# Antibody variants against a plant PH domain-containing protein

A loop phenylalanine, with an isoleucine beside it and a patch of arginines and lysines nearby, marks the site on this target, a PH domain-containing protein from green plants. The binder is an antibody Fv. Every structure here is a computer prediction, and every outcome is calculated from the modelled interface rather than measured.

Target: MESFTSYFMGKTKEPEGKIEFWNNPERSGWLMKQGEFIKTWRRRWFVLKQGRIFWFKEQQLTPYSKPRGVIPVGGCLTVKGAEDVLNKQFAFELSTNRDTMYFIADTDKEKEDWINAIGRSIVRHSRSVTDDEVLDYDSKRAS

Starting design: VH: QITLKESGPTLVKPTQTLTLTCTFSGFSDPIDDVEASWIRQPPGKALEWLALIDDDNDKANNPSLKSRLTVTKDTSKNQVVLTMTNMDPVDTATYYCARWRLNHYLAYWGQGTLVTVSS VL: DIQMTQSPSSLSTSVGDRVTITCRASQGIGKKLAWYQQKPGKAPKLLIYEADSLVSGVASRFSGSGSGTDFTFTISSLQPEDVATYFCQQLKSLPFTFGQGTKLEIK

The two are predicted to dock like this:
Amino acid sequence: MESFTSYFMGKTKEPEGKIEFWNNPERSGWLMKQGEFIKTWRRRWFVLKQGRIFWFKEQQLTPYSKPRGVIPVGGCLTVKGAEDVLNKQFAFELSTNRDTMYFIADTDKEKEDWINAIGRSIVRHSRSVTDDEVLDYDSKRAS
Amino acid sequence: QITLKESGPTLVKPTQTLTLTCTFSGFSDPIDDVEASWIRQPPGKALEWLALIDDDNDKANNPSLKSRLTVTKDTSKNQVVLTMTNMDPVDTATYYCARWRLNHYLAYWGQGTLVTVSS
Amino acid sequence: DIQMTQSPSSLSTSVGDRVTITCRASQGIGKKLAWYQQKPGKAPKLLIYEADSLVSGVASRFSGSGSGTDFTFTISSLQPEDVATYFCQQLKSLPFTFGQGTKLEIK
């Protein structure tokens, strides 16, 4: 089965076997996410784990839950505030080489915490793309 | 193998309402997770995008057709349904359903059904 | 609405020739462009998405390029089975408009 969001990055090559998104995430919580087709805002449960960001319609996850989308952070270029761009409080963006995704957090603290958590994950996993073998080992074994 | 098949009337009189059904086969995803569109092509003319329904059941219609269009999903039958009111001879076209894949590109198309609107 | 203008409207050429079709958007669309092949009596078939990405299973003689407003579709060596009408489509903003099409024939 292929996810539409996995093609968002051009190509994804995370050899996933199984990331346990339902267990012990690095961060999880509700965010508003802008739709790609219809630019309305959708409430999604987000999970950051093992260099991937997953999102779901529901908070209660099982091993059989199917994410609405998944992004490997290794393909992401930047994560930063987007309040000026969107003229919306607590907005932030996540950019790849092909597209930019937009989110709204409930509070400024949540926005900053998500930006920081995603930013740290990008650094850990982008270094494996740029020949940093130490981060590869850490990301594979942190779960 | 994923296939889509349009079904419905091939002849409709002016002012009548057209209802077309697109049946999805050969895939494991429930229809609720499918993003789909309807597209039409008048004989010898360009393709025209009509409507889309996404995986949250949100909808968008081509504004040139205003409120004439309704698109819905019938999950029990694995179907996407188009309703188009107040048909006119200029609406004579081949109507296609298509599925969005590849991060929002129309990757799978039905074979199309010709709908003729005449008295 | 974003208008998509294709050129030429028709083209007649020989097997083995290089074919080039262009598509121009009335405003910038980034790389949100698709190319389709449509044979008589058949549905369109997606060949290229995101301006330059070839769909899996599509012959490598087909390619696309461009960004912004000007896009090019190329068949490197025309084959008999490539006789069809070719369409572009912008996917940047609603409504997702198509070009008028380019009818390709063999001399």

Numbering is sequential along each chain. Binder residues are labelled heavy or light, and all others belong to the target.

At the start, target Phe37 lies among heavy Glu35, Leu52, Trp100 and His104 and light Phe96, while heavy Ala60 rests on target Ile38. Aspartates in CDR-H1 and CDR-H2 pair with target Arg42, Arg44, Lys57 and Arg68. Each round mutates the incumbent, the best design so far, and is compared with it.

## 1. Heavy Asn103→Gly

Heavy Asn103→Gly, in CDR-H3, leaves the prediction essentially unchanged. The asparagine only grazes target Phe4, and glycine makes no lasting contact in the shifted pose, so there seems little to lose. The starting design stays.

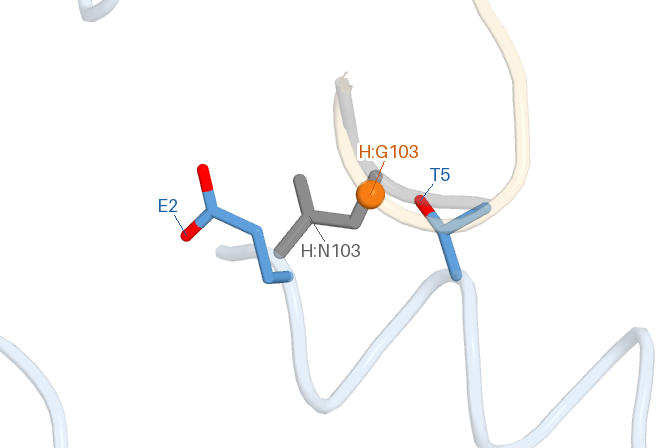
Heavy Asn103→Gly with target Glu2 and Thr5, showing the old residue in gray, the new in orange and the target's in blue. Only one of the repeated predictions is pictured each time, with dashes for its possible hydrogen bonds; the description keeps to bonds found in a majority of the models.

## 2. Heavy Leu52→Arg and Asp58→Pro

Together, heavy Leu52→Arg and Asp58→Pro, both in CDR-H2, come out far behind in the prediction. Beforehand, the leucine lies against target Phe37, and the aspartate hydrogen-bonds to Thr40 and pairs with Arg42. The variant cannot be placed reliably. A charge beside the aromatic ring or a proline constraining the backbone could be responsible, and neither is kept.

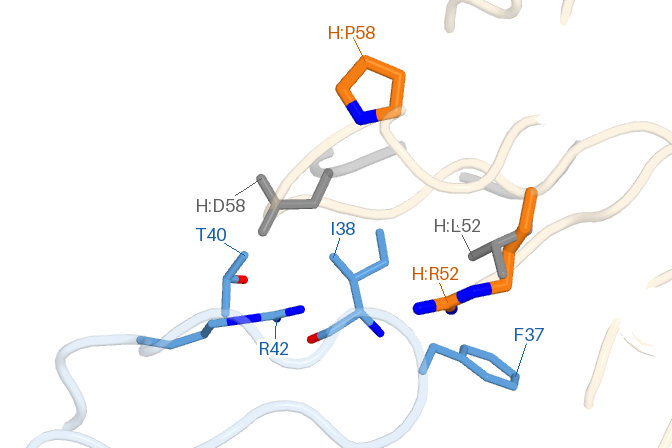
Heavy Leu52→Arg and Asp58→Pro, overlaid on the earlier pose with target Phe37, Ile38, Thr40 and Arg42.

## 3. Heavy Asp32→Glu, Ala60→Met and His104→Arg

The predicted effect of heavy Asp32→Glu, Ala60→Met and His104→Arg is neutral. The glutamate newly brushes target Lys57, and methionine takes over alanine's contact with Ile38. Arginine keeps histidine's contact with Phe37, reaches Glu36 and forms a salt bridge to Asp99. The added contacts bring no evident benefit, and the incumbent stands.

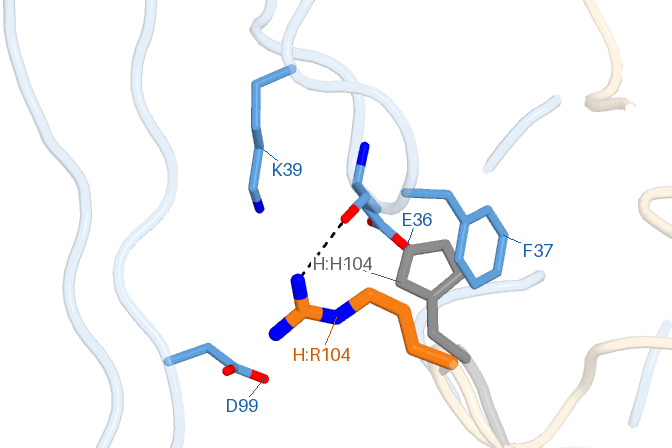
Heavy His104→Arg with target Glu36, Phe37, Lys39 and Asp99.

## 4. Heavy Leu52→Asn and Asn103→Gly

Heavy Leu52→Asn with Asn103→Gly gives a poorer predicted binder and is dropped. No dependable pose shows what replaces the old contacts with target Phe37 and Phe4. Because the glycine alone is neutral in round 1, suspicion falls on heavy position 52, where asparagine, like arginine, is probably too polar a partner for Phe37.

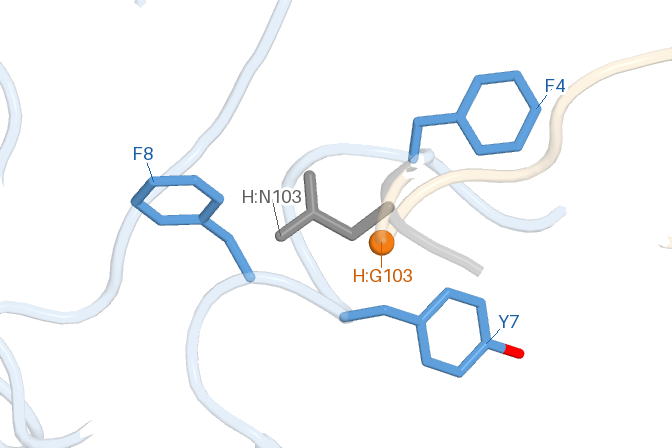
Heavy Asn103→Gly, overlaid on the earlier pose with target Phe4, Tyr7 and Phe8.

## 5. Heavy Asn103→Val

Heavy Asn103→Val comes out level in the prediction and is not kept. A faint contact with target Phe4 gives way to faint ones with Ser3, Thr5 and Asp99, and the altered pose brings light Ser56 against target Met1. As with glycine, this position appears to contribute little.

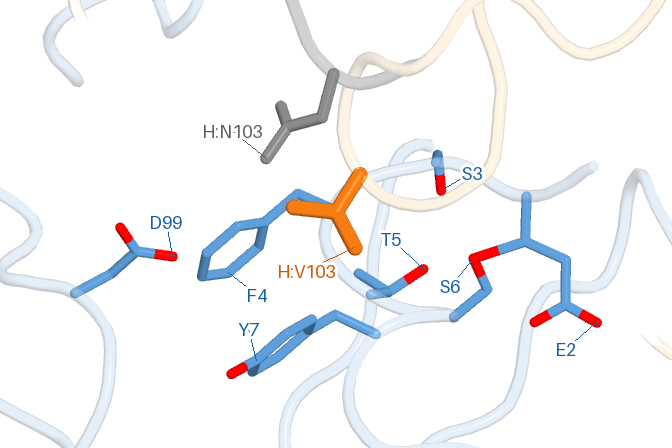
Heavy Asn103→Val with target Glu2 through Tyr7 and Asp99.

## 6. Light Asp52→Trp

Light Asp52→Trp, in CDR-L2, is predicted neither to stabilize nor to destabilize the complex. The pose moves, but neither side chain engages the target consistently, so the large ring apparently finds nothing to cover. The aspartate stays.

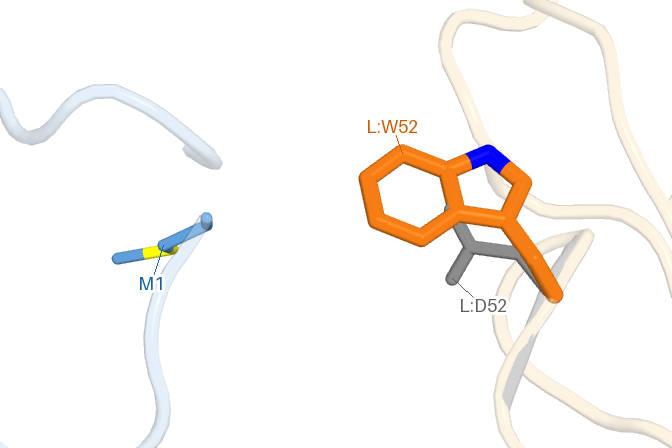
Light Asp52→Trp with target Met1.

## 7. Heavy His104→Phe

With heavy His104→Phe, predicted binding is about the same. The new ring lies against target Glu36 as well as Phe37, but light Phe96 loses its own contact with target Phe37. Gain and loss may cancel, and histidine is retained.

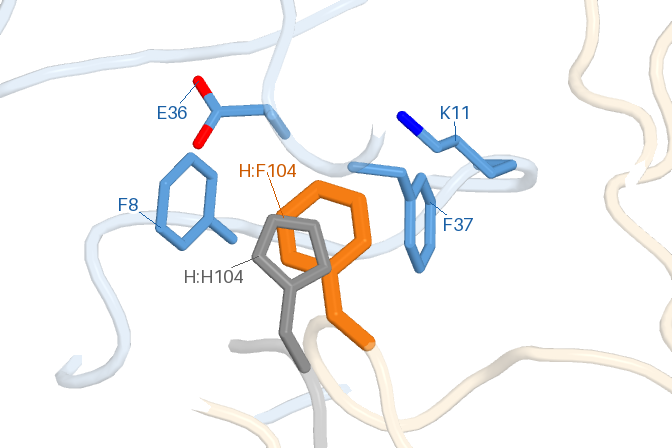
Heavy His104→Phe with target Phe8, Lys11, Glu36 and Phe37.

## 8. Light Lys31→Tyr

Light Lys31→Tyr, in CDR-L1, comes out far ahead in the prediction and becomes the incumbent. The lysine has no stable partner, whereas tyrosine rests against target Arg98. As the pose adjusts, that arginine also gains a backbone hydrogen bond with light Glu50 and a salt bridge with light Asp52. An aromatic ring suits arginine's flat guanidinium group, and removing a positive charge plausibly lets it approach the light chain.

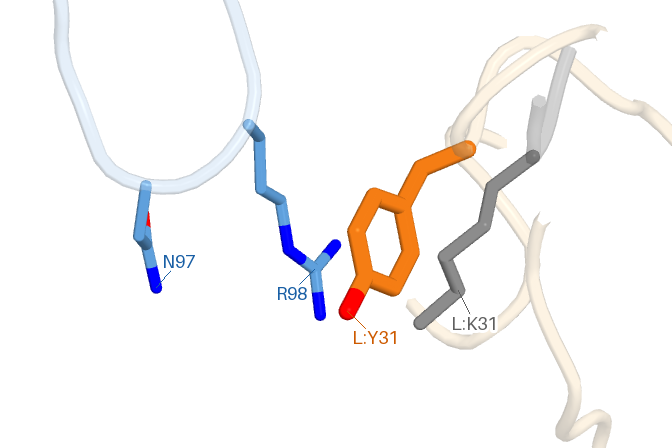
Light Lys31→Tyr with target Asn97 and Arg98.

## 9. Heavy Asp58→Leu and His104→Ser, light Val55→Gln

Heavy Asp58→Leu and His104→Ser with light Val55→Gln make a better predicted binder, and all are carried forward. Leucine trades aspartate's polar bonds to target Thr40 and Arg42 for glancing contacts with those residues and Ile38. Serine gives up histidine's contacts with Glu36 and Phe37, while light position 55 stays off the target. In the new pose, heavy Ser28 hydrogen-bonds to target Lys66. These contacts do not readily explain the gain, and no single mutation can be credited.

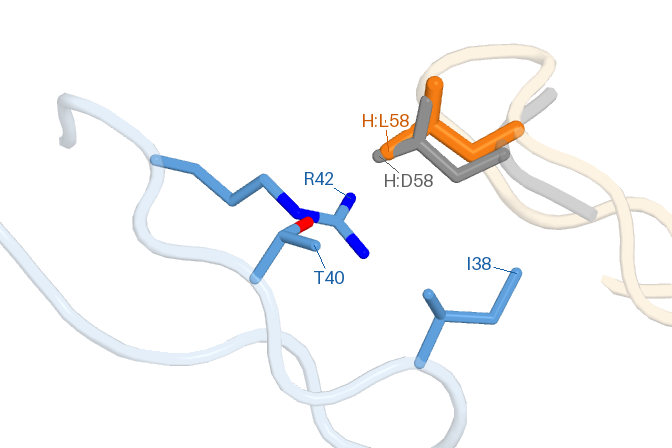
Heavy Asp58→Leu with target Ile38, Thr40 and Arg42.

## 10. Heavy Leu102→Asn, light Leu33→Trp

Heavy Leu102→Asn and light Leu33→Trp make no appreciable predicted difference. The asparagine loses leucine's marginal contacts with target Ser3, Thr5, Ser6 and Arg68, and light position 33 has no lasting target contact in either form. Heavy Ser104 settles against target Phe37, but the incumbent holds.

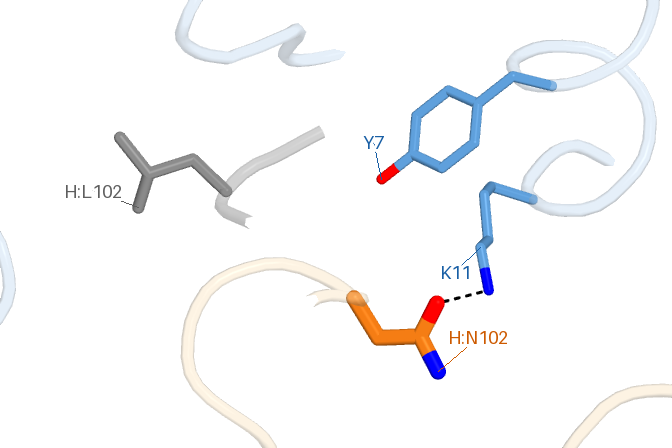
Heavy Leu102→Asn with target Tyr7 and Lys11.

## 11. Heavy Arg101→Asn and Ser104→His

The predicted effect of heavy Arg101→Asn with Ser104→His is positive, and both join the incumbent. The arginine, initially paired with target Glu2, by now has no regular target partner, nor does its replacement. Histidine restores the contacts with Glu36 and Phe37 that serine lacks in the incumbent. Better cover for the phenylalanine is a plausible cause, although the pose also moves and the removed charge may matter.

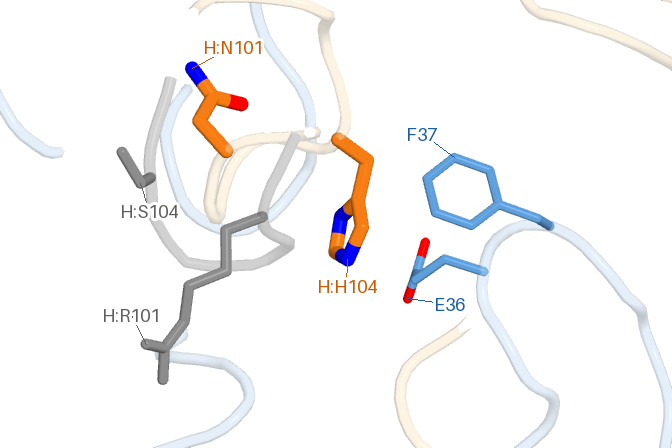
Heavy Ser104→His and Arg101→Asn with target Glu36 and Phe37.

## 12. Heavy Ala60→Ser and Trp100→Phe

Heavy Ala60→Ser and Trp100→Phe tie with the incumbent in the prediction and are not adopted. Serine still meets target Ile38, and the smaller ring still meets Phe37, suggesting that conservative replacements can serve at both positions.

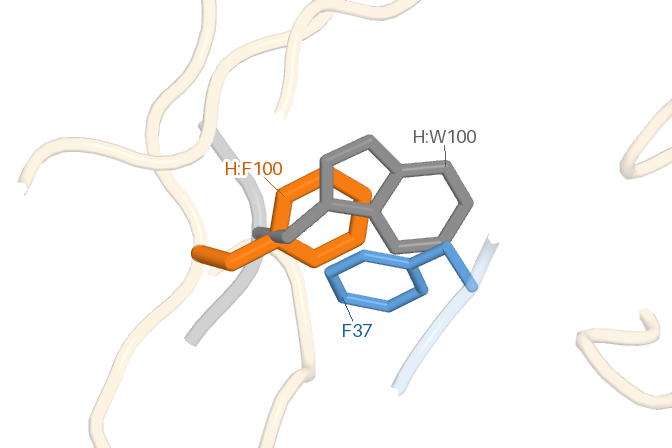
Heavy Trp100→Phe with target Phe37.

## 13. Heavy Ala60→Val, light Tyr31→Trp

Combining heavy Ala60→Val with light Tyr31→Trp yields a comparable predicted binder. Valine preserves the contact with target Ile38, and tryptophan that with Arg98. Either aromatic ring seems to suit the arginine, and the incumbent is unchanged.

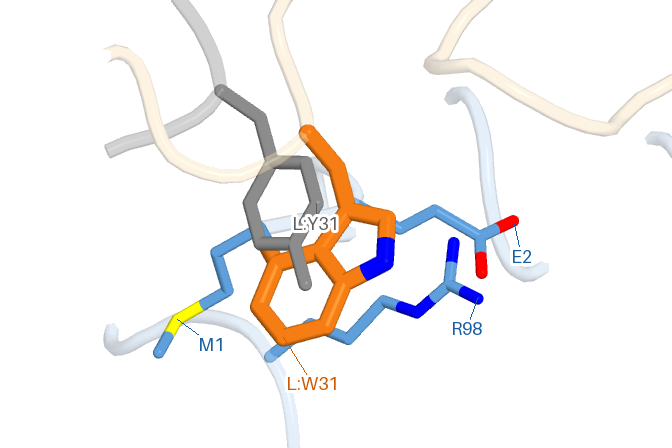
Light Tyr31→Trp with target Met1, Glu2 and Arg98.

## 14. Heavy Asp32→Gln and Lys59→Leu, light Ser53→Leu

Heavy Asp32→Gln and Lys59→Leu with light Ser53→Leu leave predicted stability much as it is and are set aside. The heavy positions skim target Lys57 and Ile38, respectively, before and after, and the light leucine newly brushes Ser6 and Tyr7. Heavy Asp29 loses a salt bridge to target Lys66 at no evident net cost.

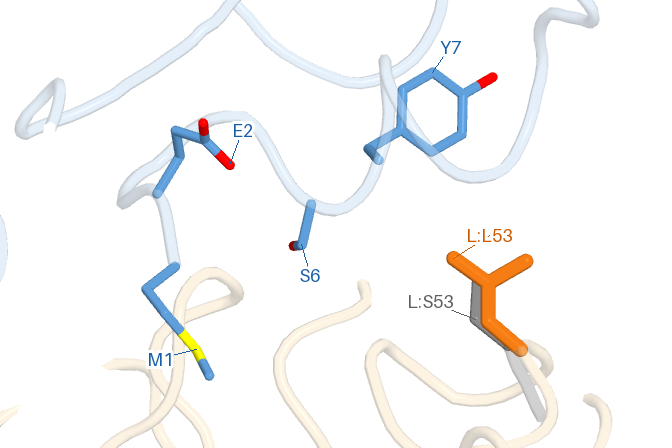
Light Ser53→Leu with target Met1, Glu2, Ser6 and Tyr7.

## The best design and what the target favors

The round 11 design is the best overall and a far better predicted binder than the start. It carries heavy Asp58→Leu and Arg101→Asn with light Lys31→Tyr and Val55→Gln.

Final design: VH: QITLKESGPTLVKPTQTLTLTCTFSGFSDPIDDVEASWIRQPPGKALEWLALIDDDNLKANNPSLKSRLTVTKDTSKNQVVLTMTNMDPVDTATYYCARWNLNHYLAYWGQGTLVTVSS VL: DIQMTQSPSSLSTSVGDRVTITCRASQGIGYKLAWYQQKPGKAPKLLIYEADSLQSGVASRFSGSGSGTDFTFTISSLQPEDVATYFCQQLKSLPFTFGQGTKLEIK

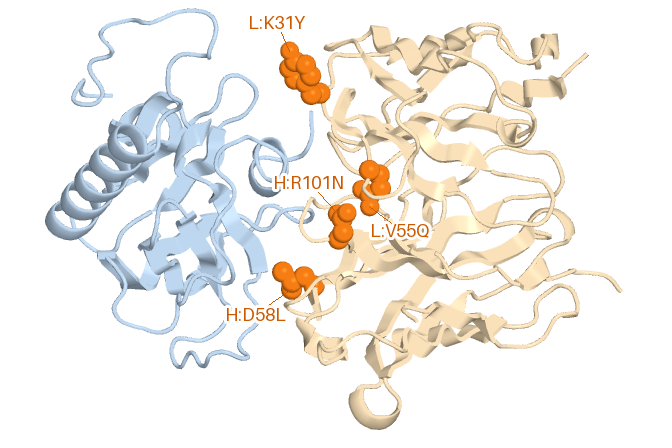
The final complex, with the target pale blue, the binder pale orange and side chains that differ from the start as orange spheres.

The predictions favor a largely nonpolar enclosure for target Phe37, with leucine at heavy 52, an aromatic ring at heavy 100 and, probably, a sizeable side chain such as histidine at heavy 104. Target Ile38 meets heavy Leu58 in the final model and tolerates alanine, serine, valine or methionine at heavy 60.

Target Arg98 favors tyrosine or tryptophan at light 31, supported by light Glu50 and Asp52. Aspartates at heavy 33, 54, 55 and 56 complement the basic patch of target Arg42, Arg44, Lys57 and Arg68, although no round tests them.

The predictions argue against lysine at light 31 and, from combined mutations only, against polar or charged residues at heavy 52 and possibly proline at heavy 58. Extra bulk that merely grazes the target brings no predicted gain.